Side-chain swaps in a minibinder against a staphylococcal winged helix-turn-helix regulator

The site on this winged helix-turn-helix transcriptional regulator from Staphylococcus poses a problem of mixed chemistry. Aliphatic and aromatic side chains lie among charged and polar ones, so a binder must cover nonpolar surface without burying polar groups that have no partner. All structures and outcomes here are computed, not measured in an assay.

Target sequence: QLCNRTLKSKWVLDIIFQLKISSLSFMQLLENIDGINKRILSLTLKKLKNEDIIKLANTEDKKYYLSNYGDTIFLIICELGYWNKENF

Starting 93-residue minibinder: SEERRQRLANARMIARYAGQELRTELDRLRRFLDNHPDLEEVLGPKLDFYERMLDYVSEEEKEELRAAVDAGDDDAIEAVAERVHARAEAAAQ

Structure prediction before any mutation:
């Protein structure tokens, strides 16, 4: 609906919601998030990691996961009750 | 209705945290929104509303909400939420 303006914002939320379900690798995130490409995913993950919202596991799997701060953001957004498909 | 769903969600969140750390968590969300202007534009007004509801809910009402949520009593939850909302609206005038 607001694709041109809020695409980056939608992907930020999609990443957070996916990582709440499970830790995921770069390729798993790329596959799971509709419409994102490798460049945008890479930039978005870098930003979220710099903000300490997500972390990258220092293991051979190279999986991302939510920090405690990221968990807090997810919980509050869900409890606000406005974050569903109709809002995006 | 959408308004009813919002009131119930707000009340459940207040009851869930028992009023102790919720403001700290909302401050964290506010800081997150500061770094994401597109999200701030969408979520900011909603967050403003929730922060304002917290300003007007009493400690007694928090305990009332907690008990109603534990009992699954949506009518009681809605009654408290309506009182707090009316108080917040009156203060804005």
């Amino acid at each position: 609906q607001l694709c041109n303006r809020t695409l980056k914002s939608k992907w930020v939320l999609d990443i957070i919601f996916q990582l709440k379900i499970s830790s995921l690798s770069f390729m798993q995130l790329l596959e799971n998030i509709d419409g994102i490409n490798k460049r945008i995913l890479s930039l978005t993950l870098k930003k979220l990691k710099n903000e300490d919202i997500i972390k990258l596991a220092n293991t051979e799997d190279k999986k991302y996961y939510l920090s405690n701060y990221g968990d807090t953001i997810f919980l509050i957004i869900c409890e606000l009750g406005y974050w569903n498909k109709e809002n995006f | 209705s959408e308004e009813r769903r919002q009131r119930l969600a707000n009340a459940r969140m207040i009851a869930r945290y028992a009023g102790q750390e919720l403001r700290t968590e909302l401050d964290r969300l506010r800081r997150f929104l500061d770094n994401h202007p597109d999200l701030e534009e969408v979520l900011g007004p909603k967050l403003d509303f929730y922060e304002r509801m917290l300003d007007y809910v009493s400690e007694e009402e928090k305990e009332e909400l907690r008990a109603a949520v534990d009992a699954g009593d949506d009518d009681a939850i809605e009654a408290v939420a309506e009182r707090v909302h009316a108080r917040a609206e009156a203060a804005a005038q």

Each variant is built on and compared with the parent sequence, the best design so far. Residues belong to the binder unless marked as the target's.

K46T shortens a helix 3 lysine that has no steady contact with the target. The swap is predicted to be neutral and is not kept. The modelled complex is too uncertain to show what threonine does.

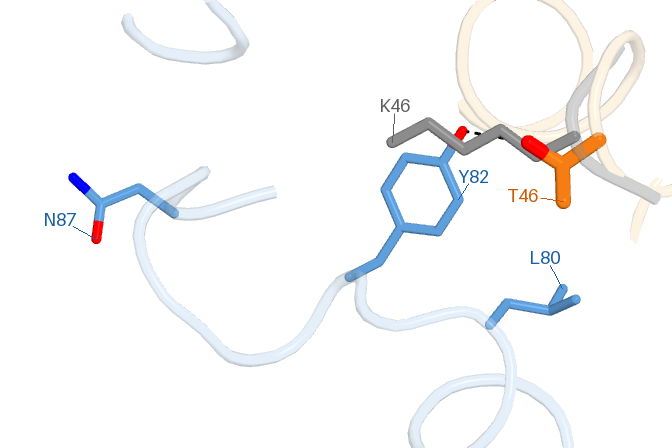
K46T near target L80, Y82 and N87, with the old side chain gray, the new one orange and target residues blue. Each close-up shows one of several predicted models, with close polar atoms joined by dashes; a bond that most other predictions lack is treated as absent in the text.

L26I/F32Q alters helix 2, where L26 grazes target I76 and F32 rests against target V12, I53 and I73. The pair is predicted to be deleterious, and the binder cannot be placed reliably. A polar amide probably suits that nonpolar patch poorly, although neither swap is tested alone.

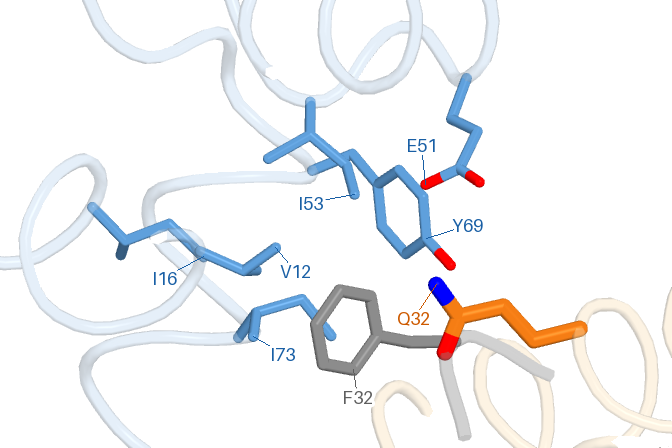
F32Q overlaid on the parent's pose, near target V12, I53 and I73.

H36N replaces a loop histidine that touches target V12, K47 and E51 and hydrogen-bonds to the glutamate. It is predicted to be tolerated, and the parent sequence stands. N36 hydrogen-bonds to target K47 instead, perhaps offsetting the loss of the histidine's contacts and of that between L29 and target I73.

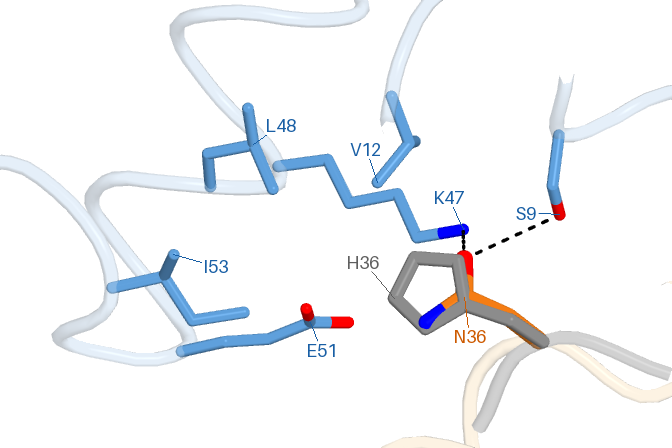
H36N near target V12, K47 and E51.

L39W enlarges a helix 3 leucine lying against target S9 and L13. This variant underperforms in silico. No dependable binding mode emerges, but the indole may be too bulky for the space.

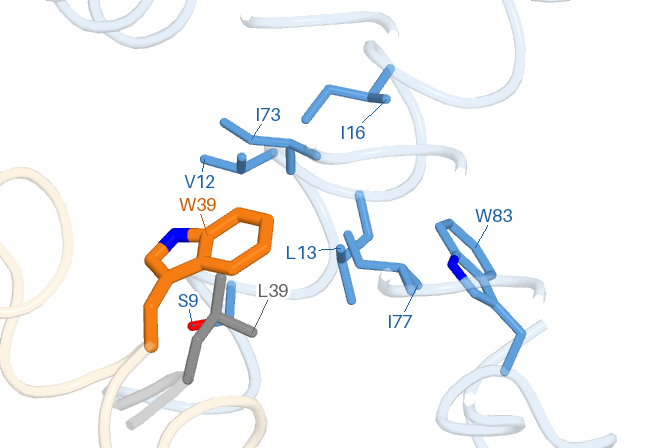
L39W near target S9, V12 and L13.

L39F puts a single ring in place of the same leucine, beside target S9 and L13. The predicted effect is neutral, so leucine stays. F39 keeps both contacts and adds target V12, suggesting room for a somewhat larger side chain but little reward.

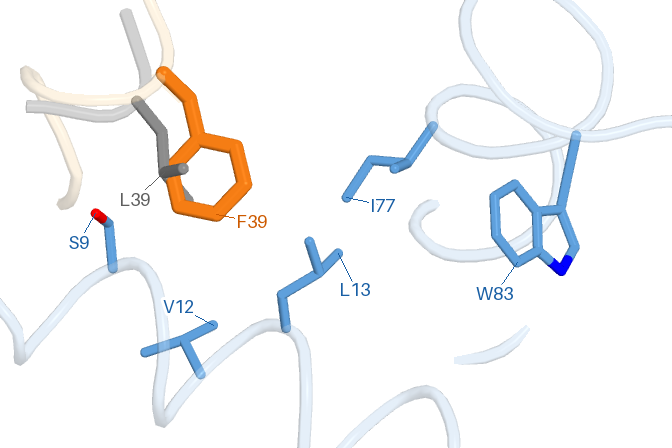
L39F near target S9, V12 and L13.

F32Y adds a hydroxyl to the helix 2 ring that meets target V12, I53 and I73. It is expected to reduce affinity. The resulting geometry is uncertain, though burying a hydroxyl among aliphatic side chains would plausibly cost it its hydrogen bonds to water.

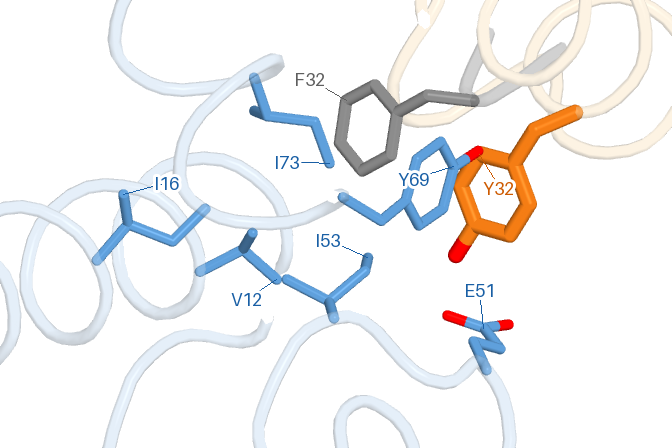
F32Y near target V12, I53 and I73.

E41M removes a charge from helix 3, where the glutamate only brushes target R5. The variant performs like the parent sequence in silico and is set aside. Its contacts cannot be assigned with confidence.

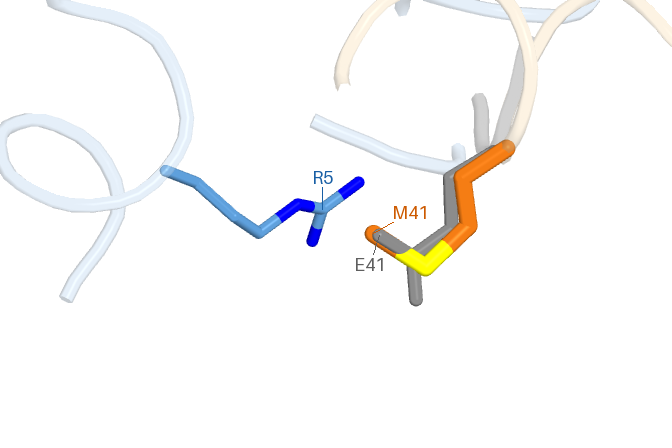
E41M beside target R5.

M13V shortens a helix 1 methionine that lies against target I76 and E79. The swap is predicted to be tolerated but is not carried forward. V13 retains only target E79, and E25 loses its hold on target T72. A new contact between R16 and target E79 may compensate.

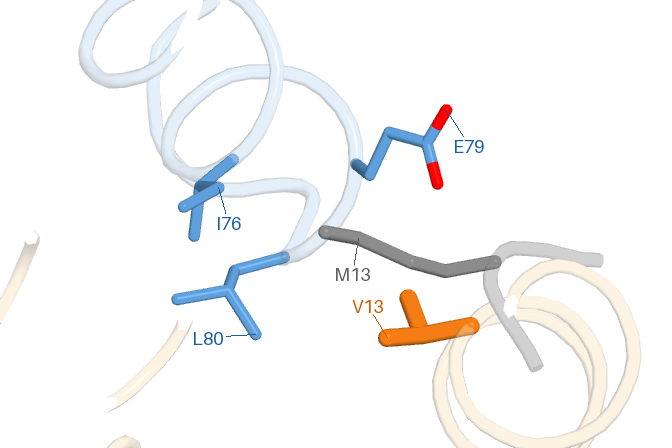
M13V near target I76, E79 and L80.

L29E/F32L changes two helix 2 residues: L29, which touches target I73 and I76, and F32, which touches target V12, I53 and I73. The combination is predicted to be damaging and yields no trustworthy complex. A carboxylate among isoleucines, the lost ring, or both could be responsible.

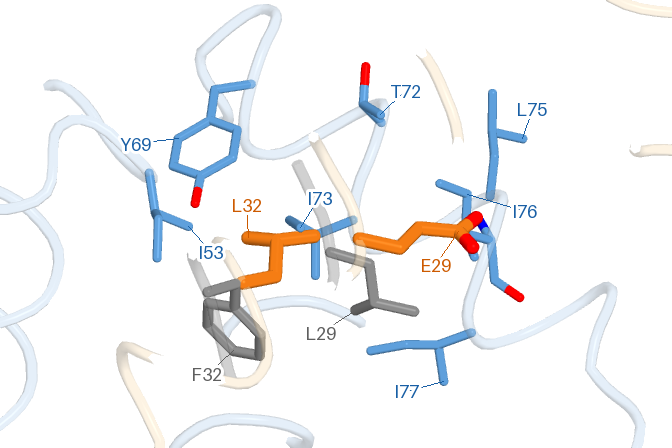
L29E/F32L overlaid on the parent's pose, near target I53, I73 and I76.

L29F puts an aromatic ring in place of that leucine, against target I73 and I76. It is predicted to be beneficial, and the variant becomes the parent sequence. The binder shifts, and F29 reaches target I77 and L80 as well as both earlier partners. Fuller burial of this aliphatic helix face is the likely reason.

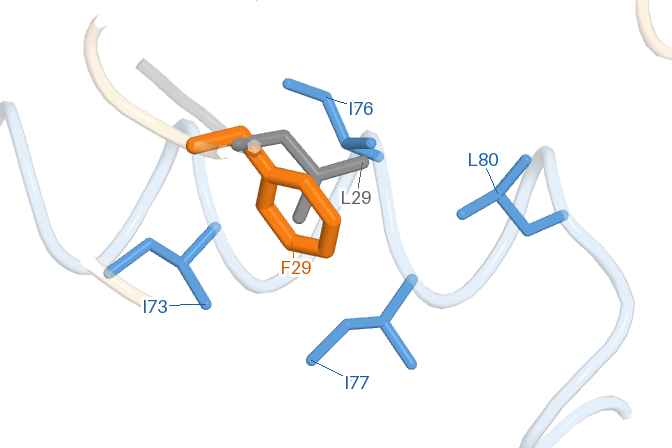
L29F near target I73, I76, I77 and L80.

M13I introduces a branched side chain where the helix 1 methionine meets target I76 and E79. Affinity is expected to fall. I13 loses target I76, although F32 gains target I77, and L43 and Y50 gain target L80. Valine loses the same contact without penalty in the earlier parent sequence, so the contacts alone do not explain this result.

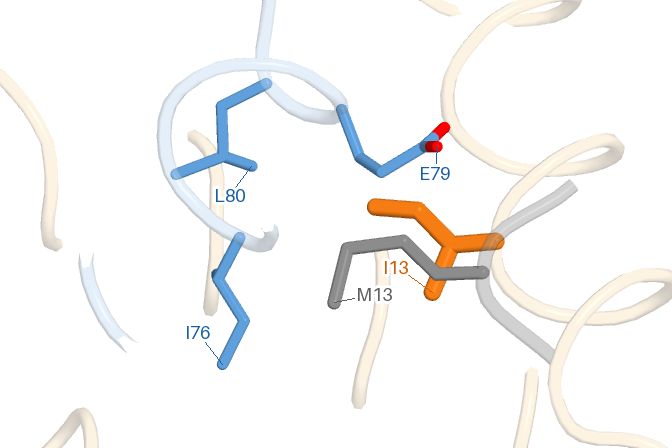
M13I near target I76, E79 and L80.

Y50L replaces a helix 3 tyrosine with no consistent target partner. The variant outperforms the parent sequence in silico and succeeds it. L50 only skims target L80, while M13 gains target L75, L43 gains target L80, and D38 loses a hydrogen bond to the backbone of target S9. The smaller side chain may let its neighbours settle closer.

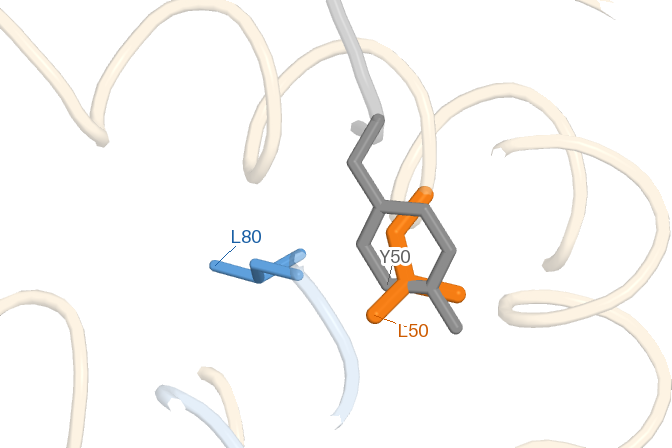
Y50L beside target L80.

R28G removes a helix 2 side chain that leans on target Y69, at a position also linked to that tyrosine by a backbone hydrogen bond. The swap is predicted to be advantageous and is kept. The hydrogen bond survives, but the side-chain contact goes, as does that of L43 with target L80. The arginine appears dispensable, though these losses do not account for a gain.

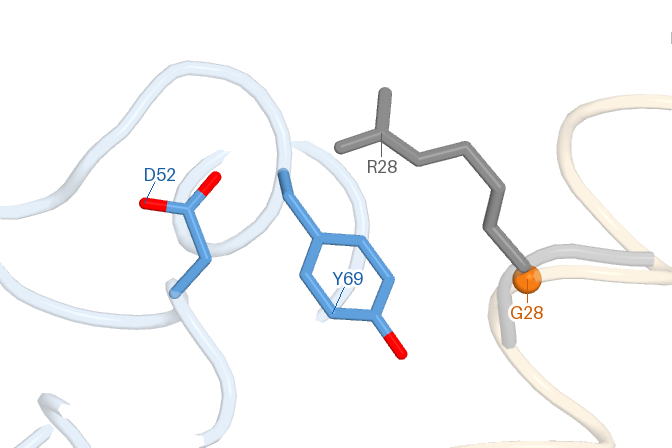
R28G near target D52 and Y69.

F49Y adds a hydroxyl to a helix 3 ring that makes no stable contact with the target. It is predicted to be neutral, and phenylalanine stays. Y49 likewise finds no partner, and a new contact between Q6 and target L80 brings no evident benefit.

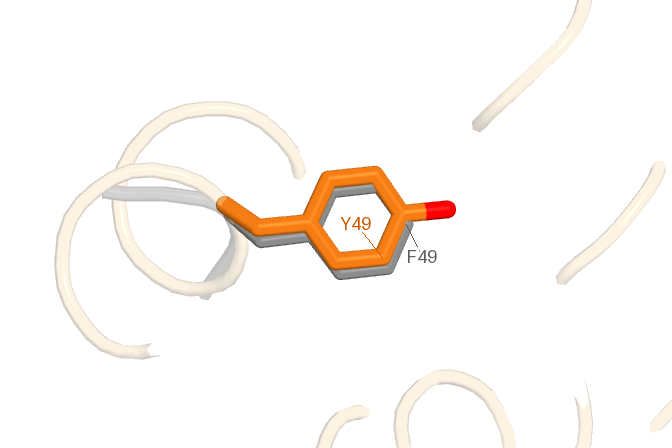
F49Y, with no target residue close enough to draw.

Y17Q/F29Y alters Y17 in helix 1, which touches target L75, and F29 in helix 2, which covers target I73, I76, I77 and L80. The pair is predicted to be strongly deleterious, with no reliable placement of the binder. A hydroxyl in the aliphatic patch is a plausible cause, but losing the ring at position 17 may also matter.

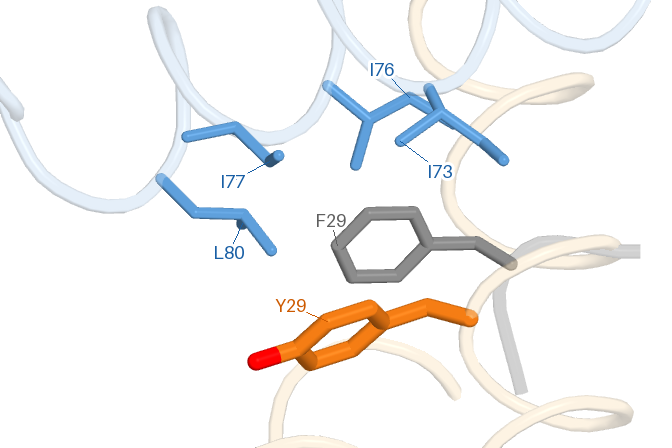
F29Y overlaid on the parent's pose, near target I73, I76, I77 and L80.

E25D/L50M shortens a helix 2 glutamate that touches target T72 and replaces the helix 3 leucine that skims target L80. Together the swaps are expected to enhance affinity, and both are kept. D25 stays against target T72, while M50 engages target L80 and W83. The binder repositions, bringing Q6 to target N87 and R7 to target N87 and F88. Methionine's longer, flexible chain may help, but neither swap is isolated.

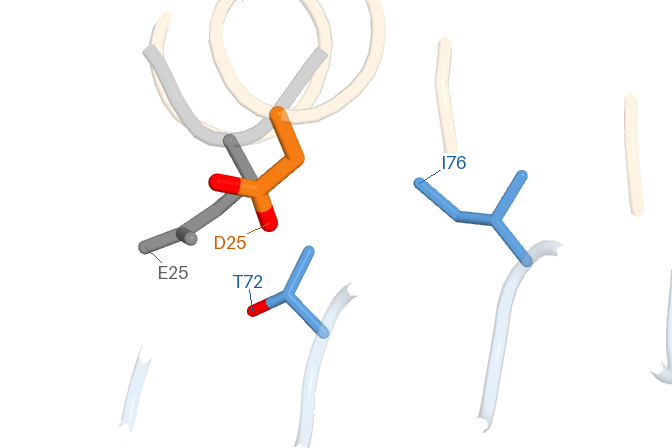
E25D near target T72 and I76.

L43Y places a phenol where a helix 3 leucine now meets target L80. In silico, it underperforms the parent sequence. Y43 keeps that contact and R16 gains target L75, but the binder moves, Q6 leaves target N87, and R7 leaves target N87 and F88. The larger ring may tilt helix 1 away from that target loop.

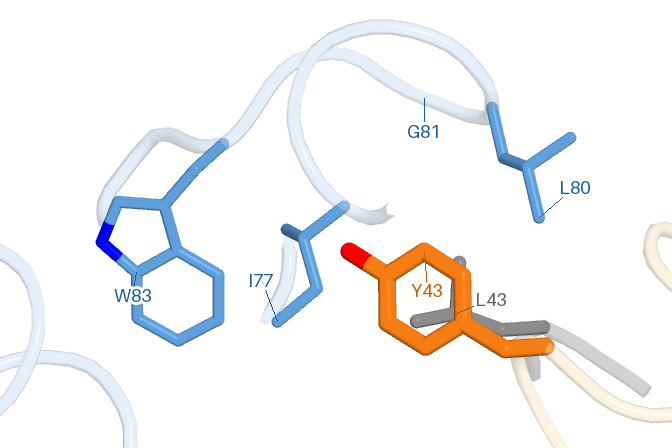
L43Y near target I77, L80 and W83.

L39F/E82Q combines a swap of the helix 3 leucine against target S9 and L13 with one of a helix 5 glutamate lacking a steady target partner. The pair is predicted to be neutral and is not adopted. F39 adds target V12 and I77, and Q82 lightly touches target F88. These gains may be cancelled as M13, R16 and F32 lose target Y82, E79 and I16, respectively.

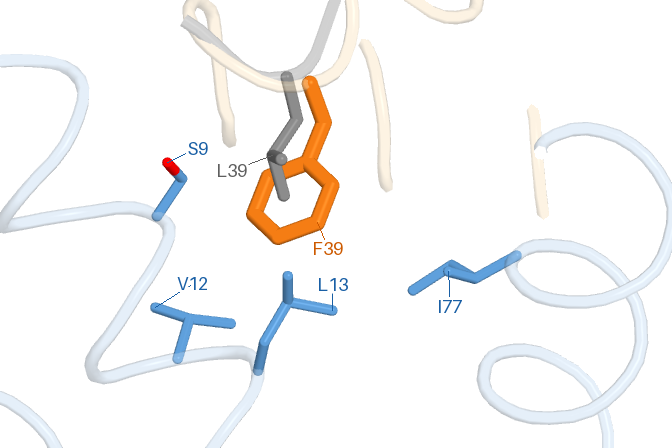
L39F near target S9, V12, L13 and I77.

The best design carries E25D/R28G/L29F/Y50M. It far outperforms the starting design in silico, and its interface is modelled with confidence.

Final sequence: SEERRQRLANARMIARYAGQELRTDLDGFRRFLDNHPDLEEVLGPKLDFMERMLDYVSEEEKEELRAAVDAGDDDAIEAVAERVHARAEAAAQ

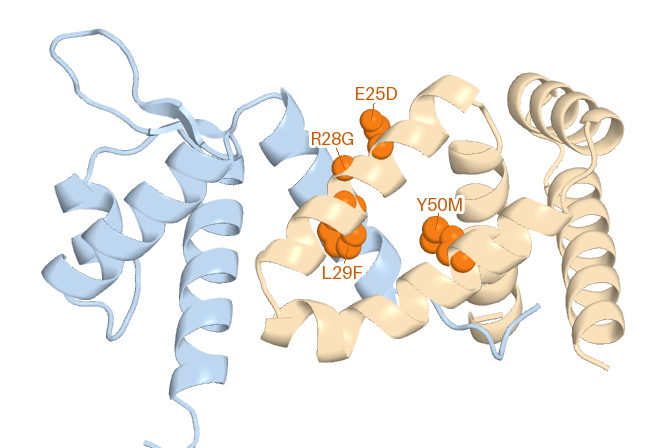
The final complex, with the target pale blue, the binder pale orange and side chains that differ from the start as orange spheres.

The predictions favor a nonpolar core built on two phenylalanines: F29 over target I73, I76, I77 and L80, and F32 against target V12, I16, I53, I73 and I77. Around them they favor flexible methionines at 13 and 50, both reaching target W83, leucine at 43, and leucine or phenylalanine at 39. Position 28 needs no side chain to keep its backbone hydrogen bond with target Y69. Polar residues supply the other modelled links: R16 and Y17 to target E79, H36 to target E51, D38 to target S9, and Q6, N10 and K46 to the target backbone, although most are not varied alone.

The predictions disfavor tryptophan at 39, tyrosine at 43 and isoleucine at 13. Every variant with a polar or charged group at 29 or 32 also fares worse, though only F32Y shows this in isolation. Extra contacts do not guarantee a predicted gain, and the favored side chains cover the target's aliphatic surface without crowding it or burying a polar group against it.